A protein surface that mixes long, charged side chains with nonpolar ones poses a chemical problem: a binder must cover the nonpolar groups while compensating the polar ones for the water they lose. The target here, a bacterial BFN domain-containing protein, presents such a surface, built largely from β-strands.

Target sequence: MELIPVKFKKIMQSKSYTCIILGAESKLFAIYTDPIVGRTLQINLMNEPHPRPYTHDLMNFIFEGLDVRVKQVVINDIEDTTYFSRIFLEQQIGERKRILEIDCRPSDSITLALNKNVPVYCTKEVLEKAVPVEE

Starting minibinder, 76 residues: EEITEKEIPIPPHKVKLDSGKIKTTVRAKFVYRGEDIIQVDLLDANGNVVVQVIYDFEPPPNNIKFNLDFIFHHFQ

Modelled complex:
């Protein structure tokens, strides 16, 4: 299985949709999600202060407390218009490493990956099936 | 008995621990619940677990696909 590096390009926000624009090789494609997810992602990208922890802040606190690191995200499937991703978490436990490979919405996995400057990939199959967008 | 195991040799891979110590994995042990892989252990030459890969608990009806390439890529 070939993994292709994915780059975050931008977020396009409207009242009805959030569109996350990603690039891999010379292809651009879009992941659509609801506007609330887009606002959360944008807040995290800009490191905007807020009075209460959001869900991803809580996740990061839990990871830090358990000595867990986000190691990579892979966008591994597309069905109809829905993209799937897996987040890889690493934990050191004594003399061994534990890896958790967890199904995760791309909006959440991408948010966590960008916050930690962690690589995002897609499979070759996903890239081939992705509907290109212009820009 | 619904838990089964299968162990195979794998190409040697070096794993760097947080302490800086380097261990080499040479075998993989697959743990199944029925037909589903629920865990993969990467073992050293003495049979000690060096890496433990745990998949989603209570996976959806489409079984989680195991791919050794994902695991090996993670350690590069």
């Amino acid at each position: 299985m070939e993994l292709i590096p994915v780059k975050f390009k931008k977020i396009m926000q409207s009242k009805s949709y959030t569109c996350i624009i990603l690039g891999a090789e010379s292809k651009l494609f879009a992941i659509y999600t609801d506007p609330i997810v887009g606002r959360t992602l944008q807040i995290n990208l800009m490191n905007e202060p807020h009075p209460r922890p959001y869900t991803h802040d809580l996740m990061n606190f839990i990871f830090e407390g358990l000595d867990v690191r986000v190691k990579q995200v892979v966008i591994n499937d597309i069905e109809d218009t829905t993209y799937f991703s897996r987040i890889f978490l690493e934990q050191q436990i004594g003399e061994r490493k534990r890896i958790l490979e967890i199904d995760c919405r791309p909006s959440d996995s991408i948010t966590l990956a960008l916050n930690k400057n962690v690589p995002v990939y897609c499979t070759k199959e996903v890239l081939e099936k992705a509907v290109p967008v212009e820009e | 008995e619904e838990i089964t195991e299968k162990e195979i040799p794998i190409p040697p891979h070096k794993v760097k621990l947080d302490s800086g110590k380097i261990k080499t994995t040479v075998r993989a042990k697959f743990v199944y619940r029925g037909e589903d892989i629920i865990q993969v252990d990467l073992l050293d030459a003495n049979g000690n677990v060096v890496v433990q890969v745990i998949y989603d608990f209570e996976p959806p009806p489409n079984n989680i696909k195991f791919n050794l390439d994902f695991i090996f890529h993670h350690f590069q």

All structures and binding effects described here are computed, and would need testing at the bench. Each candidate is made from, and compared with, the best design so far, called the reference. Replacements are always in the binder.

## Candidate 1: V15A

V15A shortens a strand residue that rests against target Lys97. The modelled interface deteriorates sharply. No reliable binding pose emerges, so the cause is uncertain; β-branched valine may support the binder's strand as well as the contact.

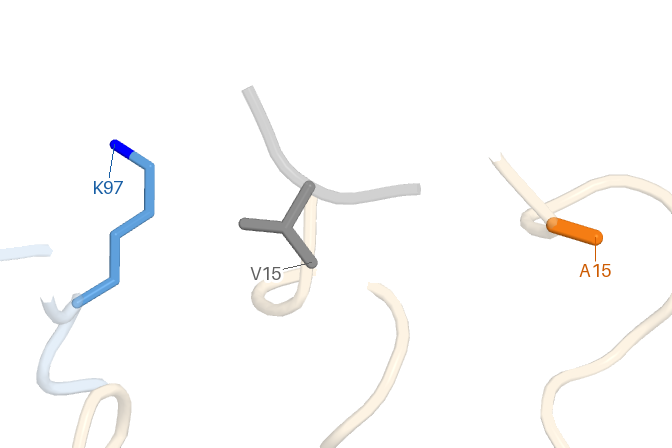
V15A overlaid on the reference pose, with the old side chain in gray, the new in orange and target Lys97 in blue. Dashes in these pictures mark polar contacts in a single prediction; some don't hold up in repeat predictions, and the text doesn't count them.

## Candidate 2: E58R and F70L

Loop residue Glu58 has no steady partner, while helix residue Phe70 touches target Met1, Leu3, Val74, Phe88 and Thr123. Replacing both is far superior by the score, and this becomes the reference. Arg58 forms a salt bridge with target Asp103, lies against Phe84 and makes a backbone hydrogen bond to Arg86. Leu70 keeps the old partners except Thr123. Better charge matching is a plausible cause, but neither replacement is tested alone.

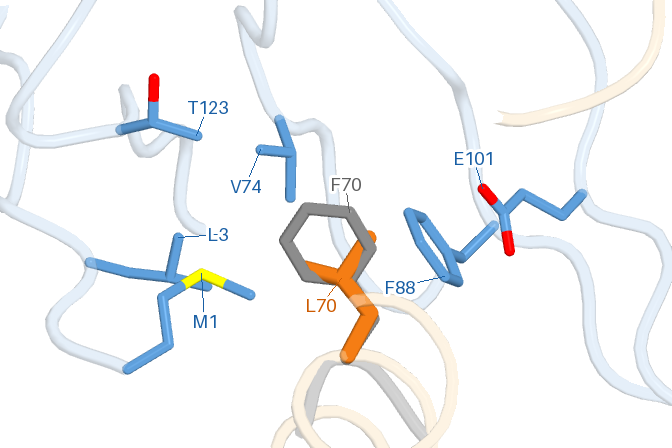
F70L among target Met1, Leu3, Val74, Phe88, Glu101 and Thr123.

## Candidate 3: Q52W

Strand residue Gln52 pairs through its backbone with target Lys97 and Ile99. Tryptophan is predicted to be tolerated, without advantage, and is not kept. It preserves the pairing and touches target Ile93, Arg96, Lys97 and Arg98, but binder Ile54 loses Arg98, perhaps offsetting the gain.

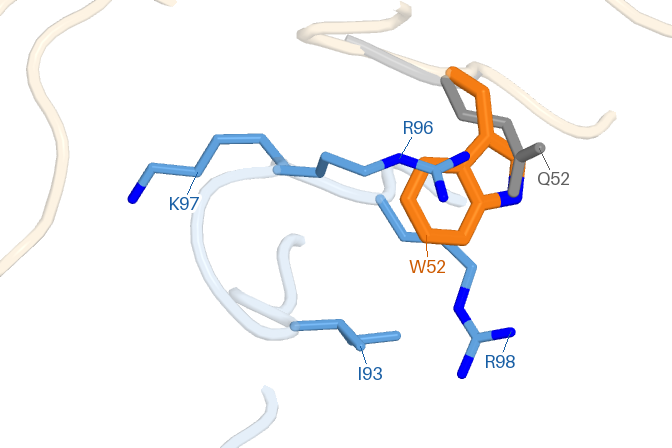
Q52W beside target Ile93, Arg96, Lys97 and Arg98.

## Candidate 4: D69N

Asp69, in the helix, touches target Met1 and hydrogen-bonds to its backbone. With the neutral amide, the candidate is less likely to bind, by the model. Asn69 only grazes Met1, and binder Leu70 loses target Val74, suggesting a more loosely seated helix.

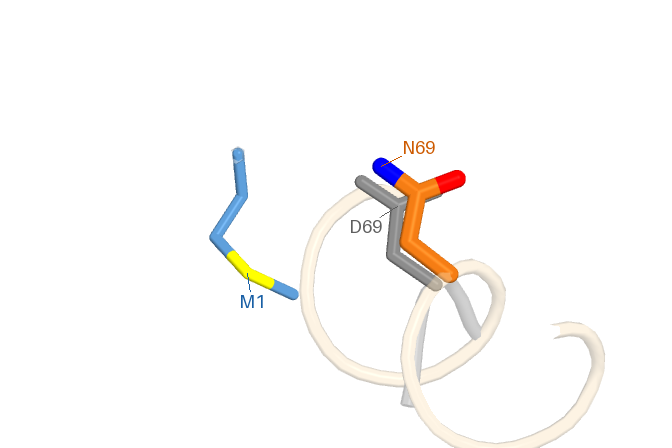
D69N near target Met1.

## Candidate 5: L70A

L70A trims the side chain lying among target Met1, Leu3, Val74 and Phe88. This is predicted to be damaging, and leucine stays. Alanine reaches only Phe88, probably leaving the nonpolar patch poorly covered.

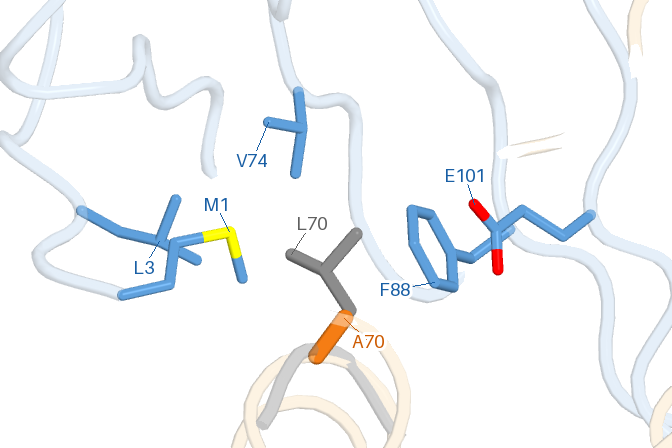
L70A with target Met1, Leu3, Val74, Phe88 and Glu101.

## Candidate 6: D56L

On the pairing strand, Asp56 forms a salt bridge with target Arg86, touches Ile102 and hydrogen-bonds to the Asp103 backbone. With leucine the modelled interface improves, and D56L is carried forward. Leu56 contacts target Leu100 and Ile102 and pairs backbone to backbone with Glu101 and Asp103. Nonpolar burial and longer strand pairing apparently outweigh the lost salt bridge.

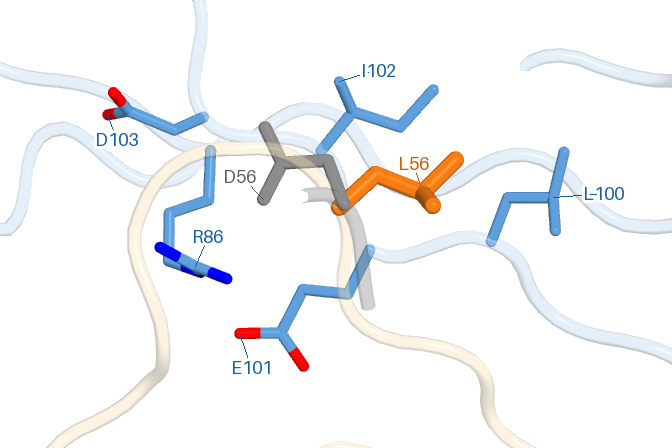
D56L with target Arg86 and Leu100 through Asp103.

## Candidate 7: L17M

Strand residue Leu17 lies against target Gln92, Glu95 and Lys97. Methionine is about equal by the score, so the reference stands. It exchanges Glu95 for Arg96, while binder Lys21 loses its salt bridge to Glu95. Either nonpolar side chain seems adequate here.

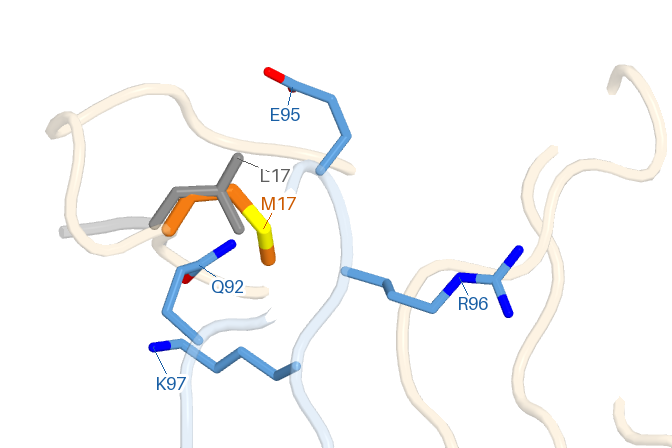
L17M beside target Gln92, Glu95, Arg96 and Lys97.

## Candidate 8: Q52W and P60M

In this reference, Gln52 hydrogen-bonds to target Arg98 alongside its strand pairing, and loop residue Pro60 grazes target Arg86. The double replacement is inferior by the score. Trp52 remains paired, but Met60 finds no steady partner, and binder Arg58 loses target Phe84 and Arg86. Since Q52W was tolerated earlier, suspicion falls on losing the proline, which may hold the loop in shape.

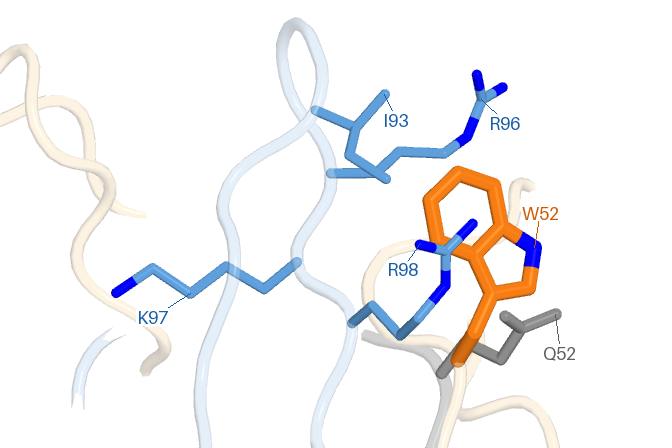
Q52W with target Ile93 and Arg96 through Arg98.

## Candidate 9: L17S and V51L

Leu17 contacts target Gln92, Glu95 and Lys97; Val51, on the pairing strand, touches target Ile99. By the model, this candidate is much less likely to bind. Ser17 has no stable contact, Leu51 shifts to target Lys97, and binder Asp18 loses its salt bridge to target Arg69. This end of the interface may be displaced, though neither replacement can be blamed alone.

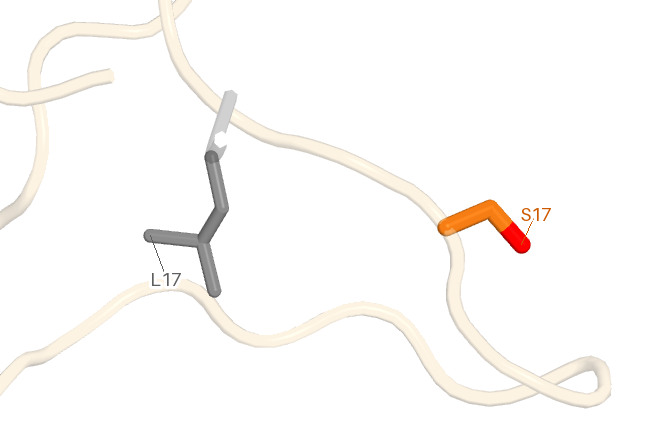
L17S, with the reference binder overlaid on the new pose and no target residue near enough to draw.

## Candidate 10: F75L

Near the helix end, Phe75 rests on target Lys97 and Ile99. Leucine is predicted to be advantageous and joins the reference. It retains Ile99, and binder Lys16 gains a backbone hydrogen bond to Lys97. The smaller side chain may let the nearby strand settle against the target.

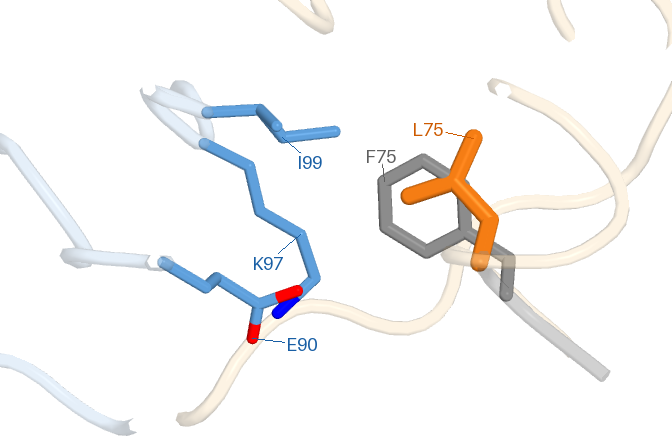
F75L near target Glu90, Lys97 and Ile99.

## Candidate 11: Y55H and D69V

Strand residue Tyr55 lies against target Glu101, and Asp69 against target Met1. When both are replaced, the modelled interface deteriorates. His55 adds a hydrogen bond to Glu101 and Val69 still touches Met1, but binder Arg58 loses target Phe84 and its salt bridges to Asp77 and Glu79. These indirect losses may explain the result, whichever replacement causes them.

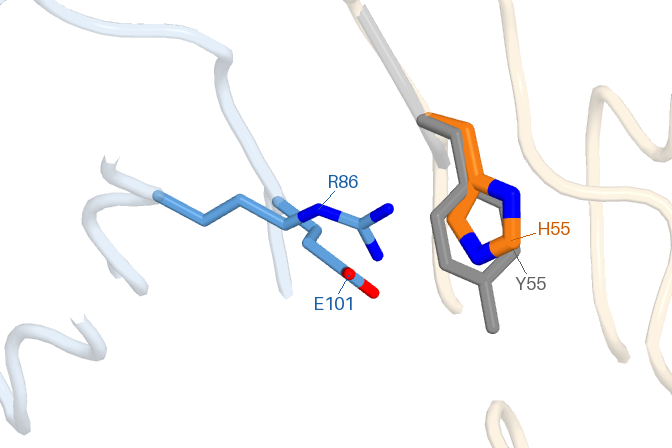
Y55H with target Arg86 and Glu101.

## Candidate 12: F57G and F66E

Loop residue Phe57 touches target Asp103, while helix residue Phe66 touches target Met1 and Thr123. Removing both rings makes the design more likely to bind, by the model, and gives a new reference. Gly57 scarcely reaches Asp103, and Glu66 keeps Met1 but sits near the like charge of target Glu125. Meanwhile, binder Arg58 gains a backbone hydrogen bond to Asp103, and binder Pro60 settles on target Arg86. Glycine may permit a better loop conformation, although the two contributions cannot be separated.

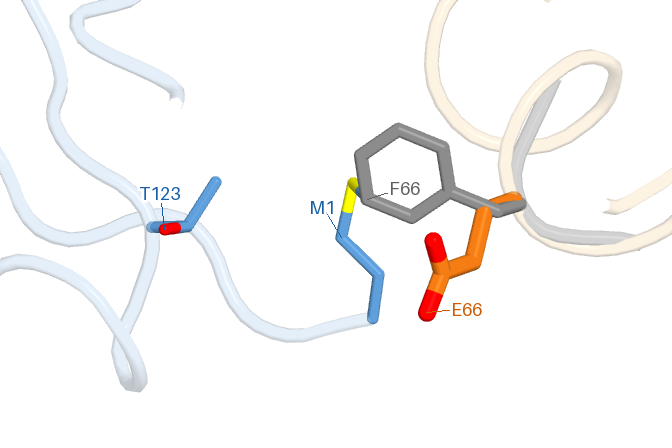
F66E beside target Met1 and Thr123.

## Candidate 13: K21N and P61L

Strand residue Lys21 grazes target Glu95, as loop residue Pro61 does target Asn76. The pair is predicted to be neutral and is not adopted. Binder Asn21 and Ser19 hydrogen-bond to Glu95, possibly balancing its lost salt bridge with binder Lys23. Leu61 has no steady partner.

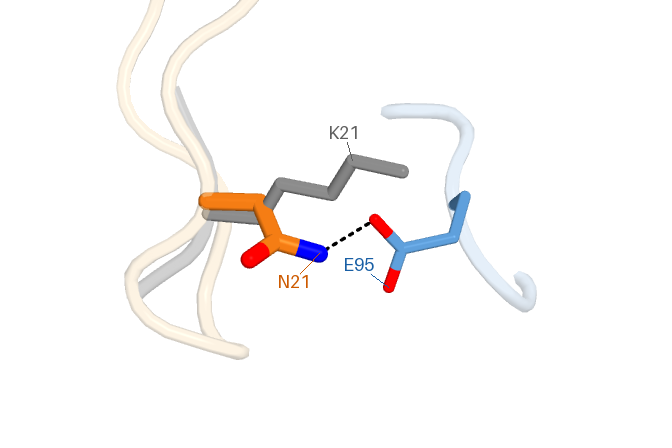
K21N near target Glu95.

## Candidate 14: P61N

Here Pro61, with its marginal contact to target Asn76, is replaced alone. By the score, little changes, and the reference stands. Asn61 makes no lasting contact, suggesting that this position contributes little.

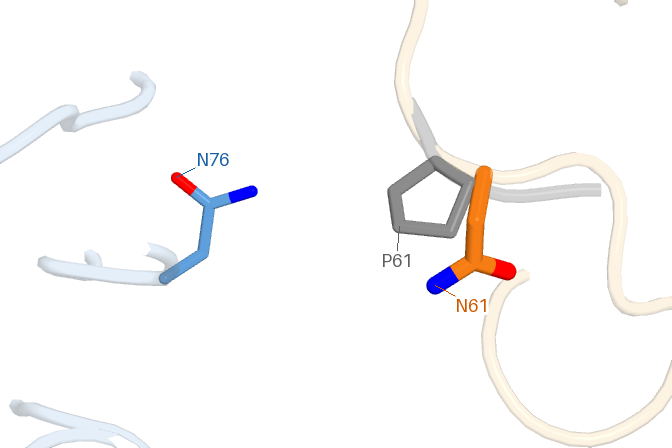
P61N with target Asn76.

## Candidate 15: P61S and D69I

Pro61 skims target Asn76, and Asp69 hydrogen-bonds to the backbone of target Met1. The combination is predicted to be tolerated but is not retained. Ser61 has no steady partner, while Ile69 lies against Met1. Nonpolar contact may substitute for the hydrogen bond, which asparagine did not achieve; valine also touched Met1, but Y55H obscures its effect.

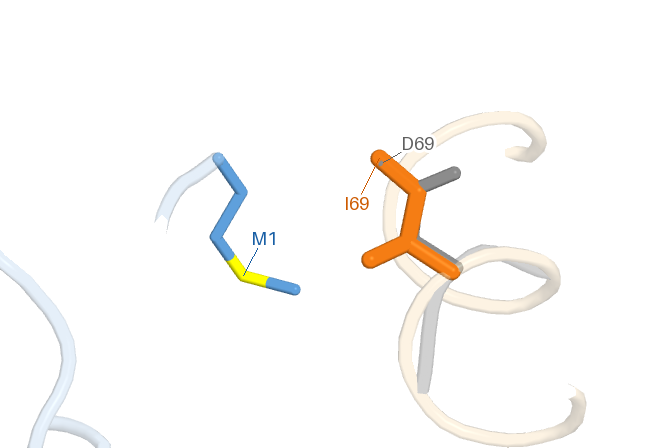
D69I beside target Met1.

## Candidate 16: Q52E

Q52E puts a negative charge where glutamine hydrogen-bonds to target Arg98. The candidate is about as likely to bind, by the model, and glutamine stays. Glu52 keeps the backbone pairing and forms salt bridges with target Arg96 and Arg98. The cost of desolvating these charges may cancel their attraction.

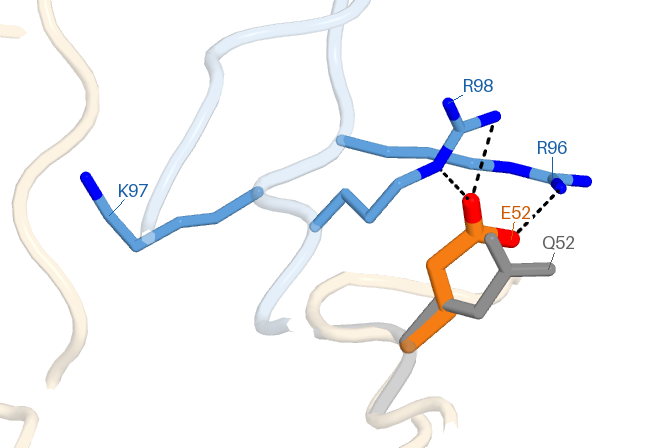
Q52E with target Arg96, Lys97 and Arg98.

## Candidate 17: K21E and I64E

Lys21 only brushes target Glu95, and helix residue Ile64 has no stable target contact. The modelled interface holds level, leaving the reference unchanged. Neither glutamate engages the target, which probably explains the indifference.

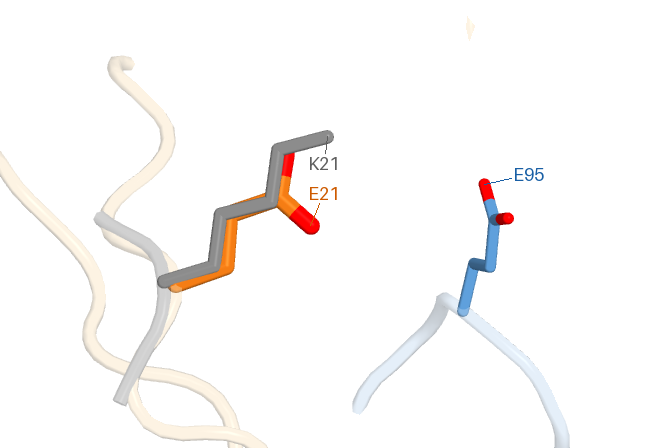
K21E with target Glu95.

## Candidate 18: L17S and H74G

Leu17 touches target Gln92 and Glu95. Helix residue His74 contacts target Lys71, Phe88 and Ile99 and hydrogen-bonds to Glu90. Shrinking both is predicted to be tolerated, though neither replacement is kept. The new residues make only glancing contacts, and binder Leu70 gains a backbone hydrogen bond to target Gln72. The contacts do not explain why so much can be lost, but the result suggests that the decline in candidate 9 depends on V51L or on that earlier reference.

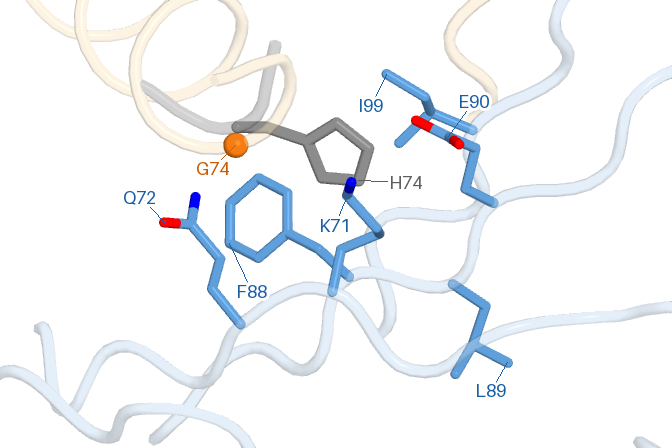
H74G among target Lys71, Gln72, Phe88, Glu90 and Ile99.

## Candidate 19: I54Y

Strand residue Ile54 lies against target Arg98 and Leu100, pairing through its backbone with Ile99 and Glu101. Tyrosine is neither superior nor inferior by the score and is not adopted. It keeps all these contacts, so the site appears to accept either an aliphatic or an aromatic side chain.

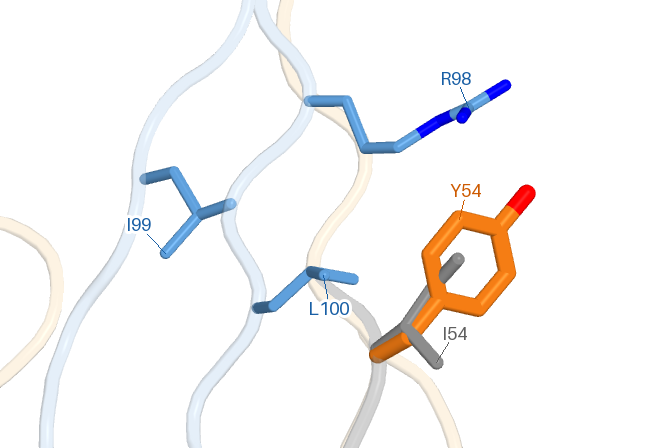
I54Y beside target Arg98, Ile99 and Leu100.

## What the target favors

Candidate 12 is the best design overall, far superior to the start by the score and with a confidently predicted interface. It carries D56L, F57G, E58R, F66E, F70L and F75L.

Final sequence: EEITEKEIPIPPHKVKLDSGKIKTTVRAKFVYRGEDIIQVDLLDANGNVVVQVIYLGRPPPNNIKENLDLIFHHLQ

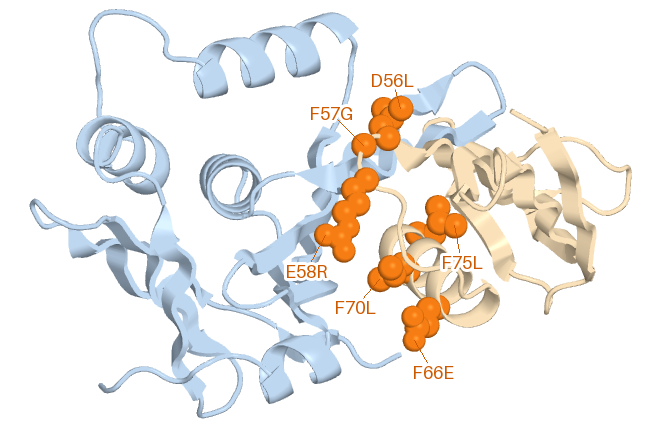
The final complex, with the target in pale blue, the binder in pale orange and side chains that differ from the start as orange spheres.

The predictions favor a binder strand, residues 50 to 56, paired backbone to backbone with target Lys97 through Asp103. Along it, positions 52 and 54 accept different side chains, whereas 56 prefers leucine to aspartate beside target Ile102. In the following loop, the favored arrangement has Gly57, Pro60 against target Arg86, and Arg58 reaching target Asp77, Glu79 and Phe84, although each was varied only alongside another replacement.

On the binder helix, the model prefers medium-sized nonpolar side chains: Leu70 against target Met1, Leu3, Val74 and Phe88, and Leu75 against Ile99. Position 69 seems to need a firm contact with target Met1, whether polar or nonpolar. Elsewhere in the binder, Val15 is best retained beside target Lys97, while positions 21, 61 and 64 appear permissive.

The predictions argue against alanine at 15 or 70, asparagine at 69, and the pairs L17S with V51L, Q52W with P60M, and Y55H with D69V. Extra bulk or salt bridges at position 52 bring no predicted gain, so a new contact should always be weighed against what its neighbors lose.